Substitutions in a minibinder against a helix-turn-helix domain-containing protein

The target is a helix-turn-helix domain-containing protein, with this sequence: MFRNIRTKVATIPANNLRYYRIMKLMTQRELAKASGVSQVTISFTETMQSEPMGLTKQKLARALKVAPEKIFPPRGRGK

The starting binder is a 78-residue minibinder: DDDDDDEVEDKVISLIKALVSGKTTISQFKKQLKKIKKKNPKFGNIIYDAFLDFLKKNGSKATAEEIQKFLLEVLLAN

Structure prediction before any mutation:
Amino acid sequence: MFRNIRTKVATIPANNLRYYRIMKLMTQRELAKASGVSQVTISFTETMQSEPMGLTKQKLARALKVAPEKIFPPRGRGK
Amino acid sequence: DDDDDDEVEDKVISLIKALVSGKTTISQFKKQLKKIKKKNPKFGNIIYDAFLDFLKKNGSKATAEEIQKFLLEVLLAN
Repeated sequence: MFRNIRTKVATIPANNLRYYRIMKLMTQRELAKASGVSQVTISFTETMQSEPMGLTKQKLARALKVAPEKIFPPRGRGK
Repeated sequence: DDDDDDEVEDKVISLIKALVSGKTTISQFKKQLKKIKKKNPKFGNIIYDAFLDFLKKNGSKATAEEIQKFLLEVLLAN
């Protein structure tokens, strides 16, 4: 019996990138331009298909003017 | 599919920015949002119908800032 389950990568923690981007009224294109991070990386990060590296997290946080730990909460705290 | 939704989201955010900055009127905003609905009958239709419902409940007194708040919540819910 075959089952086909579409899931996000289970080990990638949730993040608040889309929330802060939208609340700052930024398009993915604008965030890409401001941060130097590709729009594909932004999309994959927001949909939890990949976890960005630490430098990438810092670039996104700087562009959004939001502390990186608010966008990418530490693991083990549930947020 | 996913690229279409990202494109719709980007377009809606751009329209909200034009509205709150005073570059467009609510009437112009509605017309542009309707064009997005026609091109994307899933996500675009959800946004347009939610906007019409908001206008119906709030009447002519709705401000650009109130429209922004409401539509950002619609985007985040979808």

The site centers on a helix and the adjoining loop of the target, where Tyr19, Ile22, Met23 and Leu25 offer a largely nonpolar surface, with Arg18, Arg21 and the polar stretch from Thr27 to Glu30 nearby. The binder meets it with helices 1 and 4. All structures and outcomes here come from computation rather than measurement. Every substitution is in the binder, and each design is compared with its parent, the best design up to that point.

1. We begin with leucine 76 to alanine and asparagine 78 to lysine; relative to the parent, predicted binding deteriorates sharply. Leu76, on helix 4, lies against the target's Tyr19, Ile22 and Met23, and of these alanine reaches only Tyr19. A new backbone hydrogen bond to target Arg18 and packing of binder Leu75 on target Ile22 do not compensate. Position 78 grazes Arg18 either way, so the lost nonpolar bulk is the likelier cause, though the substitutions are not separated.

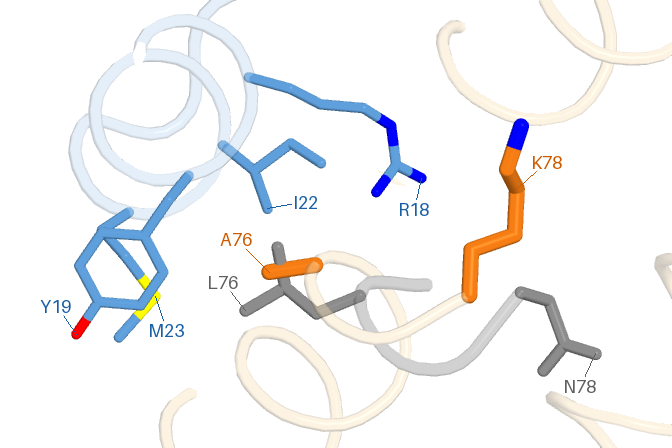
Leucine 76 to alanine and asparagine 78 to lysine, with old side chains in gray, new ones in orange, and target Arg18, Tyr19, Ile22 and Met23 in blue. Only one of the repeated predictions is pictured each time, with dashes for its possible hydrogen bonds; some don't hold up in repeat predictions, and the text doesn't count them.

2. Predicted binding after leucine 76 to arginine is much weaker. Arginine keeps the contact with target Tyr19 but gives up Ile22 and Met23. It has ample length, so the trouble is probably a charged group where the target offers a greasy surface.

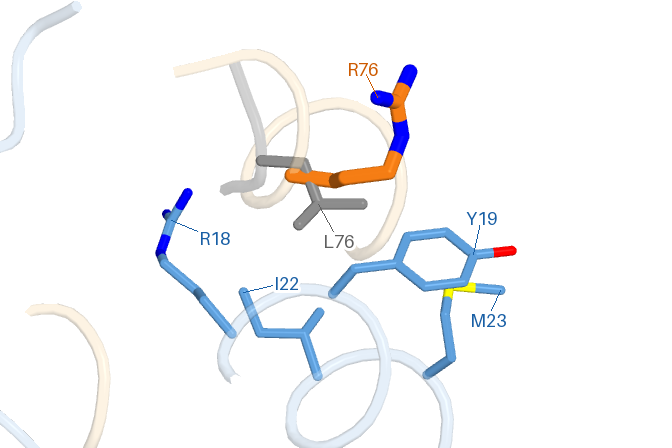
Leucine 76 to arginine, beside target Arg18, Tyr19, Ile22 and Met23.

3. In the model, glutamate 9 to threonine with isoleucine 13 to valine appears to compromise binding severely. On helix 1, Glu9 forms salt bridges with target Arg18 and Arg21 and rests on Ile22, whereas the short, neutral threonine only brushes Arg18 and Ile22. Val13 retains the isoleucine's contacts with target Leu25, Met26 and Thr27. Although binder Asp10 picks up Arg21, I suspect the missing glutamate, without being able to clear the valine.

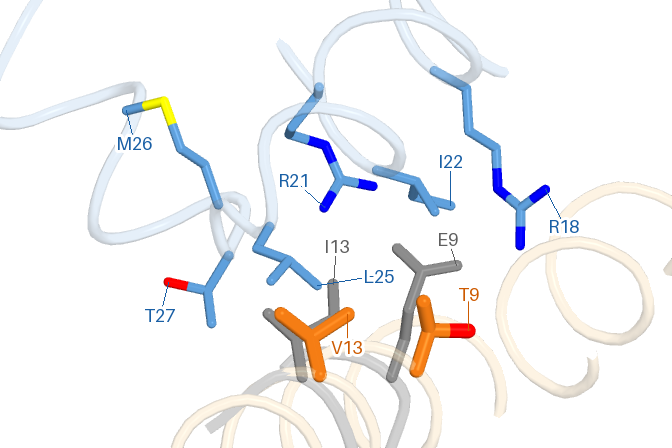
Glutamate 9 to threonine and isoleucine 13 to valine, with target Arg18, Arg21, Ile22 and Leu25 to Thr27.

4. The computed outcome for asparagine 78 to glycine, set against the parent, is a loss. This terminal loop residue only skims target Arg18, and glycine makes no lasting contact. So faint an interaction does not readily explain the result.

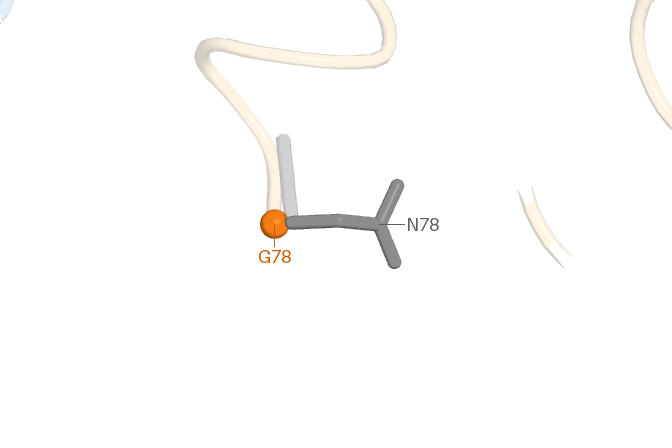
Asparagine 78 to glycine, with no target residue near enough to draw.

5. Next is aspartate 10 to asparagine; relative to the parent, modelled binding deteriorates. Asp10, on helix 1, sits against target Thr27 and Gln28 and hydrogen bonds to the backbone of Gln28 and Arg29. Asparagine keeps only the Thr27 contact and the Gln28 backbone bond. The side chains are nearly the same size, which suggests that this spot, close to target arginines, prefers a negative charge.

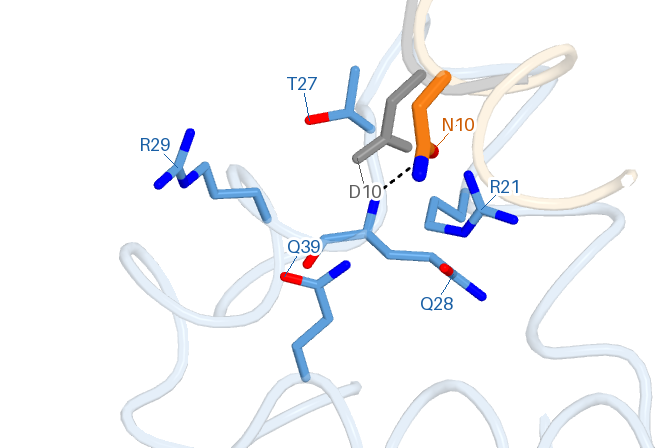
Aspartate 10 to asparagine, near target Arg21, Thr27, Gln28 and Arg29.

6. Binding after aspartate 6 to glutamine is predicted to be stronger. Early in helix 1, Asp6 touches target Gln28 and hydrogen bonds to Ser43. Glutamine stays against Gln28 and bonds to it instead, while binder Asp10 gains a salt bridge with target Arg21. The longer, neutral amide can both donate and accept hydrogen bonds, plausibly making it a good partner for another glutamine. This design becomes the parent.

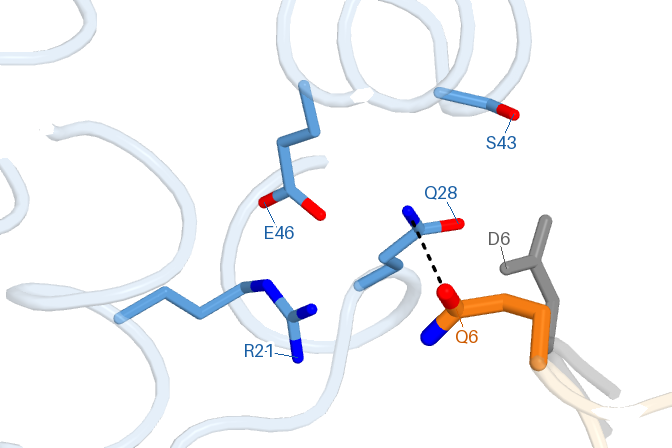
Aspartate 6 to glutamine, with target Arg21, Gln28, Ser43 and Glu46.

7. By the calculation, aspartate 2 to phenylalanine with glutamine 6 to lysine appears to compromise binding badly. Binder position 2, in a loop, has no stable contact before or after. Lys6 leaves target Gln28 for a hydrogen bond to Ser43. Losing Gln28 and bringing a positive charge toward an arginine-rich site could both hurt, though the phenylalanine may share the blame.

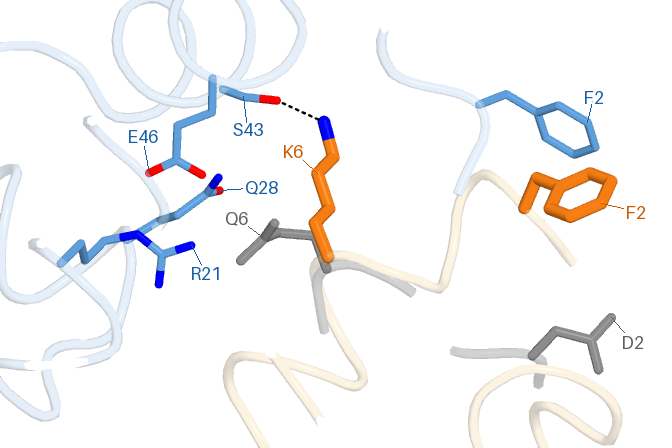
Aspartate 2 to phenylalanine and glutamine 6 to lysine, with the target's own Phe2, Arg21, Gln28, Ser43 and Glu46.

8. The predicted outcome for lysine 42 to asparagine, compared with the parent, is a wash. Neither side chain engages the target from this position on helix 3, which fits the lack of effect. The parent keeps Lys42.

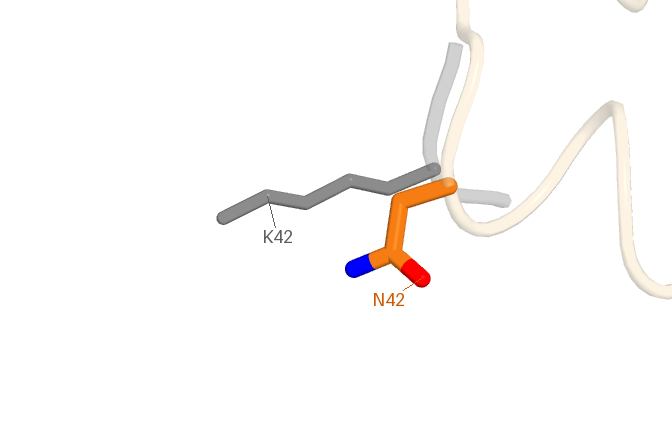
Lysine 42 to asparagine, with no target residue close enough to show.

9. With lysine 17 to leucine and leucine 72 to phenylalanine, expected binding deteriorates greatly. In the parent, Lys17 on helix 1 lies along target Leu25, hydrogen bonds to its backbone and pairs with target Glu30, while Leu72 on helix 4 covers target Ile22, Met23 and Leu25. The variant cannot be placed reliably on the target, so its contacts are unknown. Leucine cannot supply the lysine's polar interactions, but this design alone does not apportion the damage.

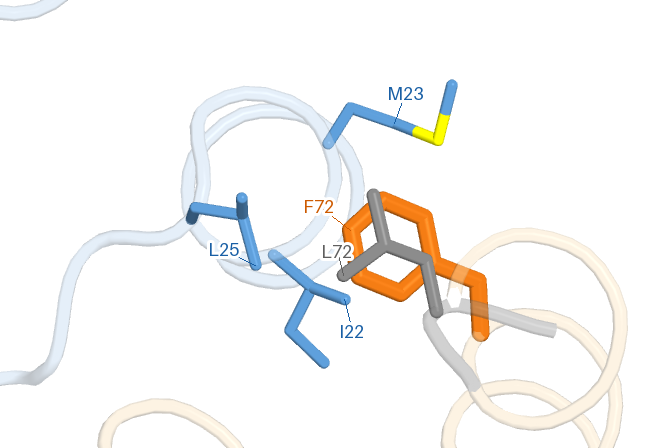
Leucine 72 to phenylalanine, one of the paired substitutions, with target Ile22, Met23 and Leu25.

10. Computed binding after glutamine 68 to lysine is about the same. Both side chains lean on target Leu25 from helix 4, presumably through their methylene groups, leaving the tip fairly free to vary. Gln68 stays.

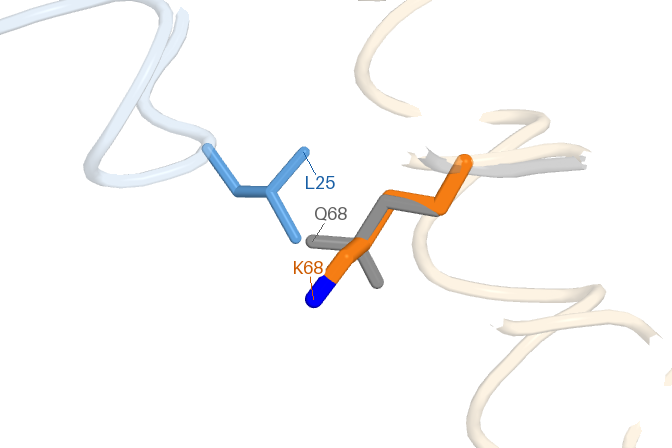
Glutamine 68 to lysine, next to target Leu25.

11. In the prediction, glutamate 9 to aspartate with leucine 76 to methionine appears to weaken binding a great deal. Asp9 preserves the salt bridges to target Arg18 and Arg21 but loses Ile22. Met76 still meets target Tyr19, Ile22 and Met23, and binder Asp10 adds packing on target Gln28. These modest changes explain so large a drop poorly. The shorter acid, the more flexible methionine, or both may fit less snugly.

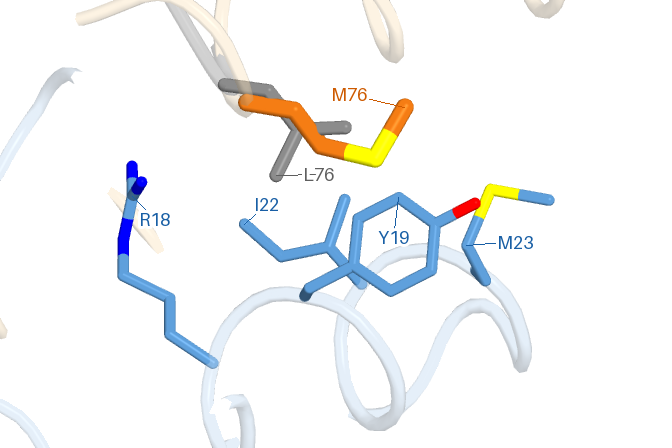
Leucine 76 to methionine, with target Arg18, Tyr19, Ile22 and Met23.

12. Against the parent, the modelled outcome for leucine 75 to tyrosine is a large loss. Leu75, on helix 4, hydrogen bonds through its backbone to target Arg18, and tyrosine trades that for contact with Ile22. Over on helix 1, Asp10 loses target Arg21 and the Gln28 backbone, and Glu9 is no longer near the like-charged target Glu46. Effects this distant suggest that the bulky ring shifts how the whole binder sits.

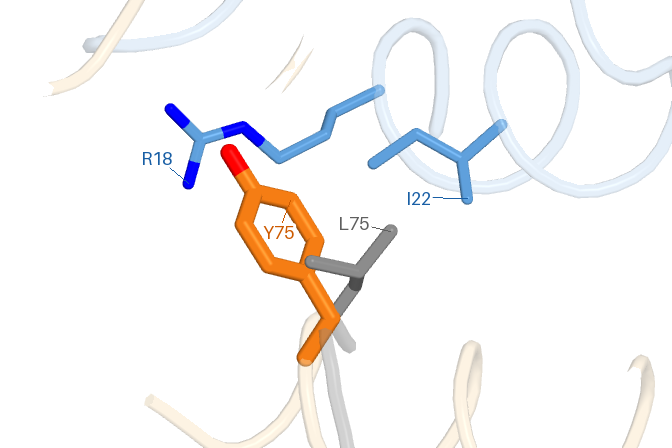
Leucine 75 to tyrosine, beside target Arg18 and Ile22.

13. Here we have aspartate 10 to threonine and isoleucine 13 to methionine; predicted binding deteriorates. Thr10 still touches target Thr27 but lacks the Arg21 salt bridge and the Gln28 backbone bond. Met13 keeps target Leu25 and Met26 and exchanges Thr27 for Ile22. Losing the acid would fit the result of design 5, although the methionine may also contribute.

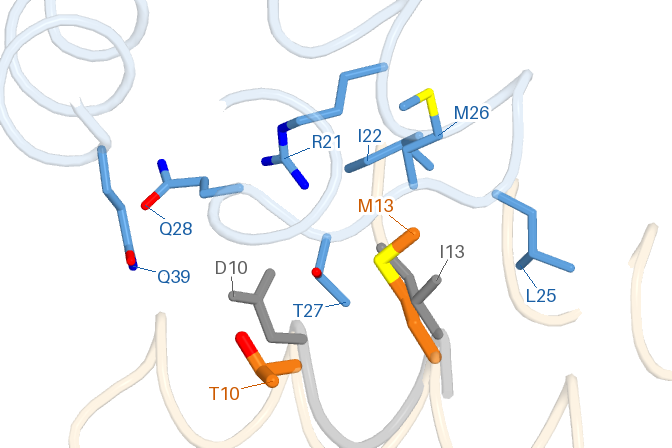
Aspartate 10 to threonine and isoleucine 13 to methionine, with target Arg21, Ile22 and Leu25 to Gln28.

14. Binding after aspartate 10 to glutamate is expected to be much the same. Glutamate stays on target Thr27, lets go of Arg21 and the Gln28 backbone, and forms a salt bridge with Arg29. Taken with asparagine and threonine, this suggests that the charge matters more than its exact partner. The parent retains Asp10.

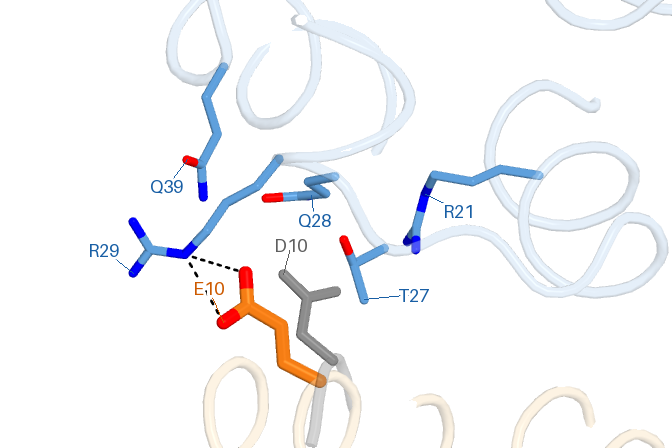
Aspartate 10 to glutamate, near target Arg21, Thr27, Gln28 and Arg29.

15. In the model, leucine 72 to phenylalanine on its own appears to compromise binding. The ring keeps target Ile22 and Met23 but loses Leu25, perhaps because a flat aromatic group fits among them less well than a branched chain. The drop is smaller than in design 9, implying that replacing binder Lys17 adds to the harm there.

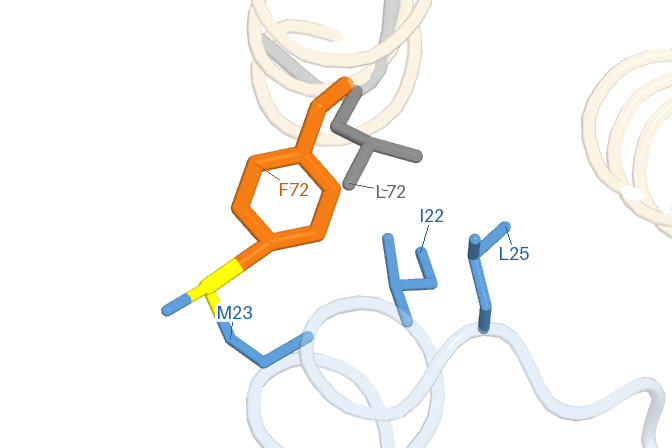
Leucine 72 to phenylalanine, with target Ile22, Met23 and Leu25.

16. The computed outcome for leucine 72 to tyrosine with leucine 76 to phenylalanine is a heavy loss relative to the parent. Together these leucines cover target Tyr19, Ile22, Met23 and Leu25. No trustworthy arrangement emerges for the variant, so I can only infer that aromatic rings on successive turns of helix 4 crowd this surface.

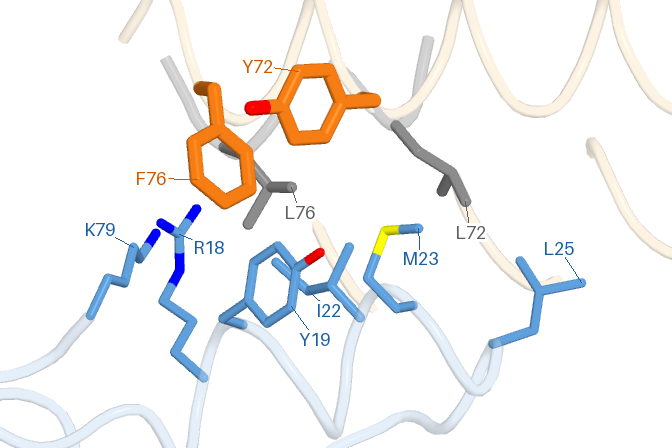
Leucine 72 to tyrosine and leucine 76 to phenylalanine, laid onto the earlier design's pose, with target Tyr19, Ile22, Met23 and Leu25.

17. With serine 14 to leucine and leucine 72 to isoleucine, predicted binding improves on the parent. Ser14, on helix 1, hardly reaches target Thr27, whereas leucine settles against it. Ile72 gives up target Met23 but holds Ile22 and, unlike phenylalanine, Leu25. The gain could come from added nonpolar contact at position 14, a better shape at 72, or both. Both substitutions carry forward into the new parent.

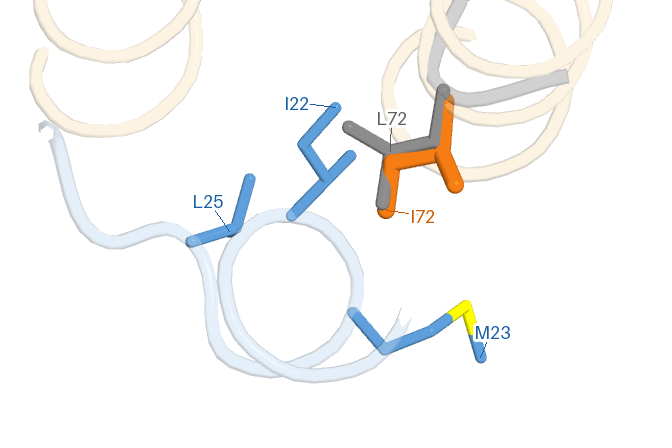
Leucine 72 to isoleucine, with target Ile22, Met23 and Leu25.

18. Modelled binding after glutamine 6 to histidine is weaker. Histidine still rests on target Gln28, but its hydrogen bond goes to Gln39. Aspartate and lysine also bond elsewhere, so the bond to Gln28 may be what distinguishes glutamine here.

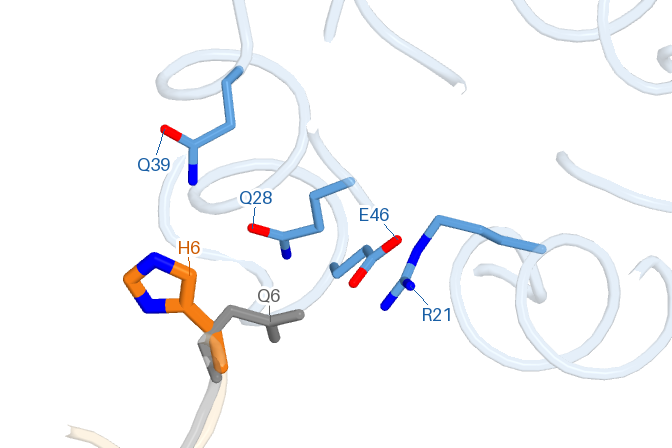
Glutamine 6 to histidine, with target Arg21, Gln28, Gln39 and Glu46.

19. By the calculation, lysine 30 to glutamate appears to be neutral. This binder position on helix 2 makes no persistent target contact with either side chain, which is probably why even a charge reversal is tolerated. The parent is unchanged.

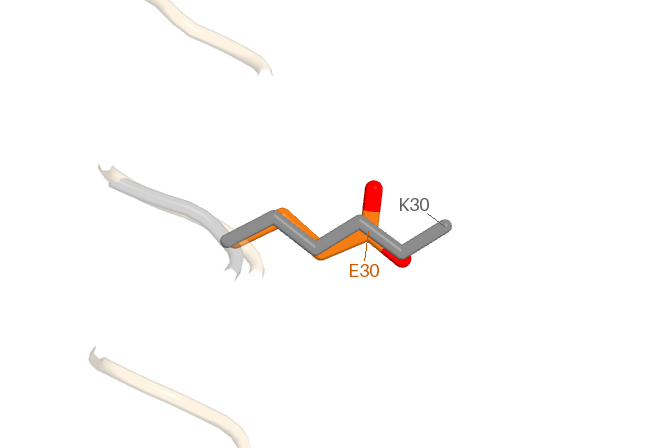
Lysine 30 to glutamate, with no target residue near enough to draw.

The best overall is design 17, which carries aspartate 6 to glutamine, serine 14 to leucine and leucine 72 to isoleucine. Its interface is modelled with confidence, and its predicted binding is far better than that of the starting binder.

Its sequence is: DDDDDQEVEDKVILLIKALVSGKTTISQFKKQLKKIKKKNPKFGNIIYDAFLDFLKKNGSKATAEEIQKFLIEVLLAN

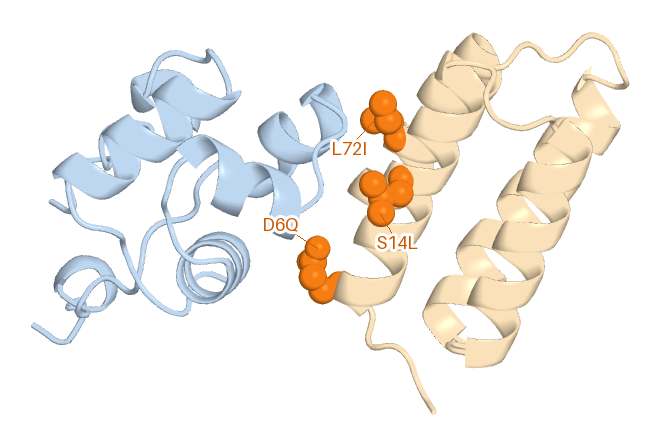
The whole final complex, with the target in pale blue, the binder in pale orange, and side chains that differ from the start as orange spheres.

Against this target, the predictions favor a center of branched aliphatic side chains. On helix 4, that means leucine at 76 against target Tyr19, Ile22 and Met23, isoleucine or leucine at 72 against Ile22 and Leu25, and leucine at 75, whose backbone bonds to target Arg18. On helix 1, the best design covers the target's Leu25 to Thr27 loop with Ile13, Leu14 and Ile16, though none of these is tested alone.

Around that center, they favor matched polar partners: glutamine at 6 for target Gln28, an acid at 10 for target Arg21 or Arg29 and, on the evidence of paired substitutions, glutamate at 9 for target Arg18 and Arg21 and lysine at 17 for target Glu30 and the Leu25 backbone. Binder positions 30, 42 and 68 tolerate the polar replacements tried. The predictions argue against aromatic rings at 72 and 75, a charged or probably a very small residue at 76, neutralizing the acids at 9 and 10, and, for reasons the contacts leave unclear, glycine at 78.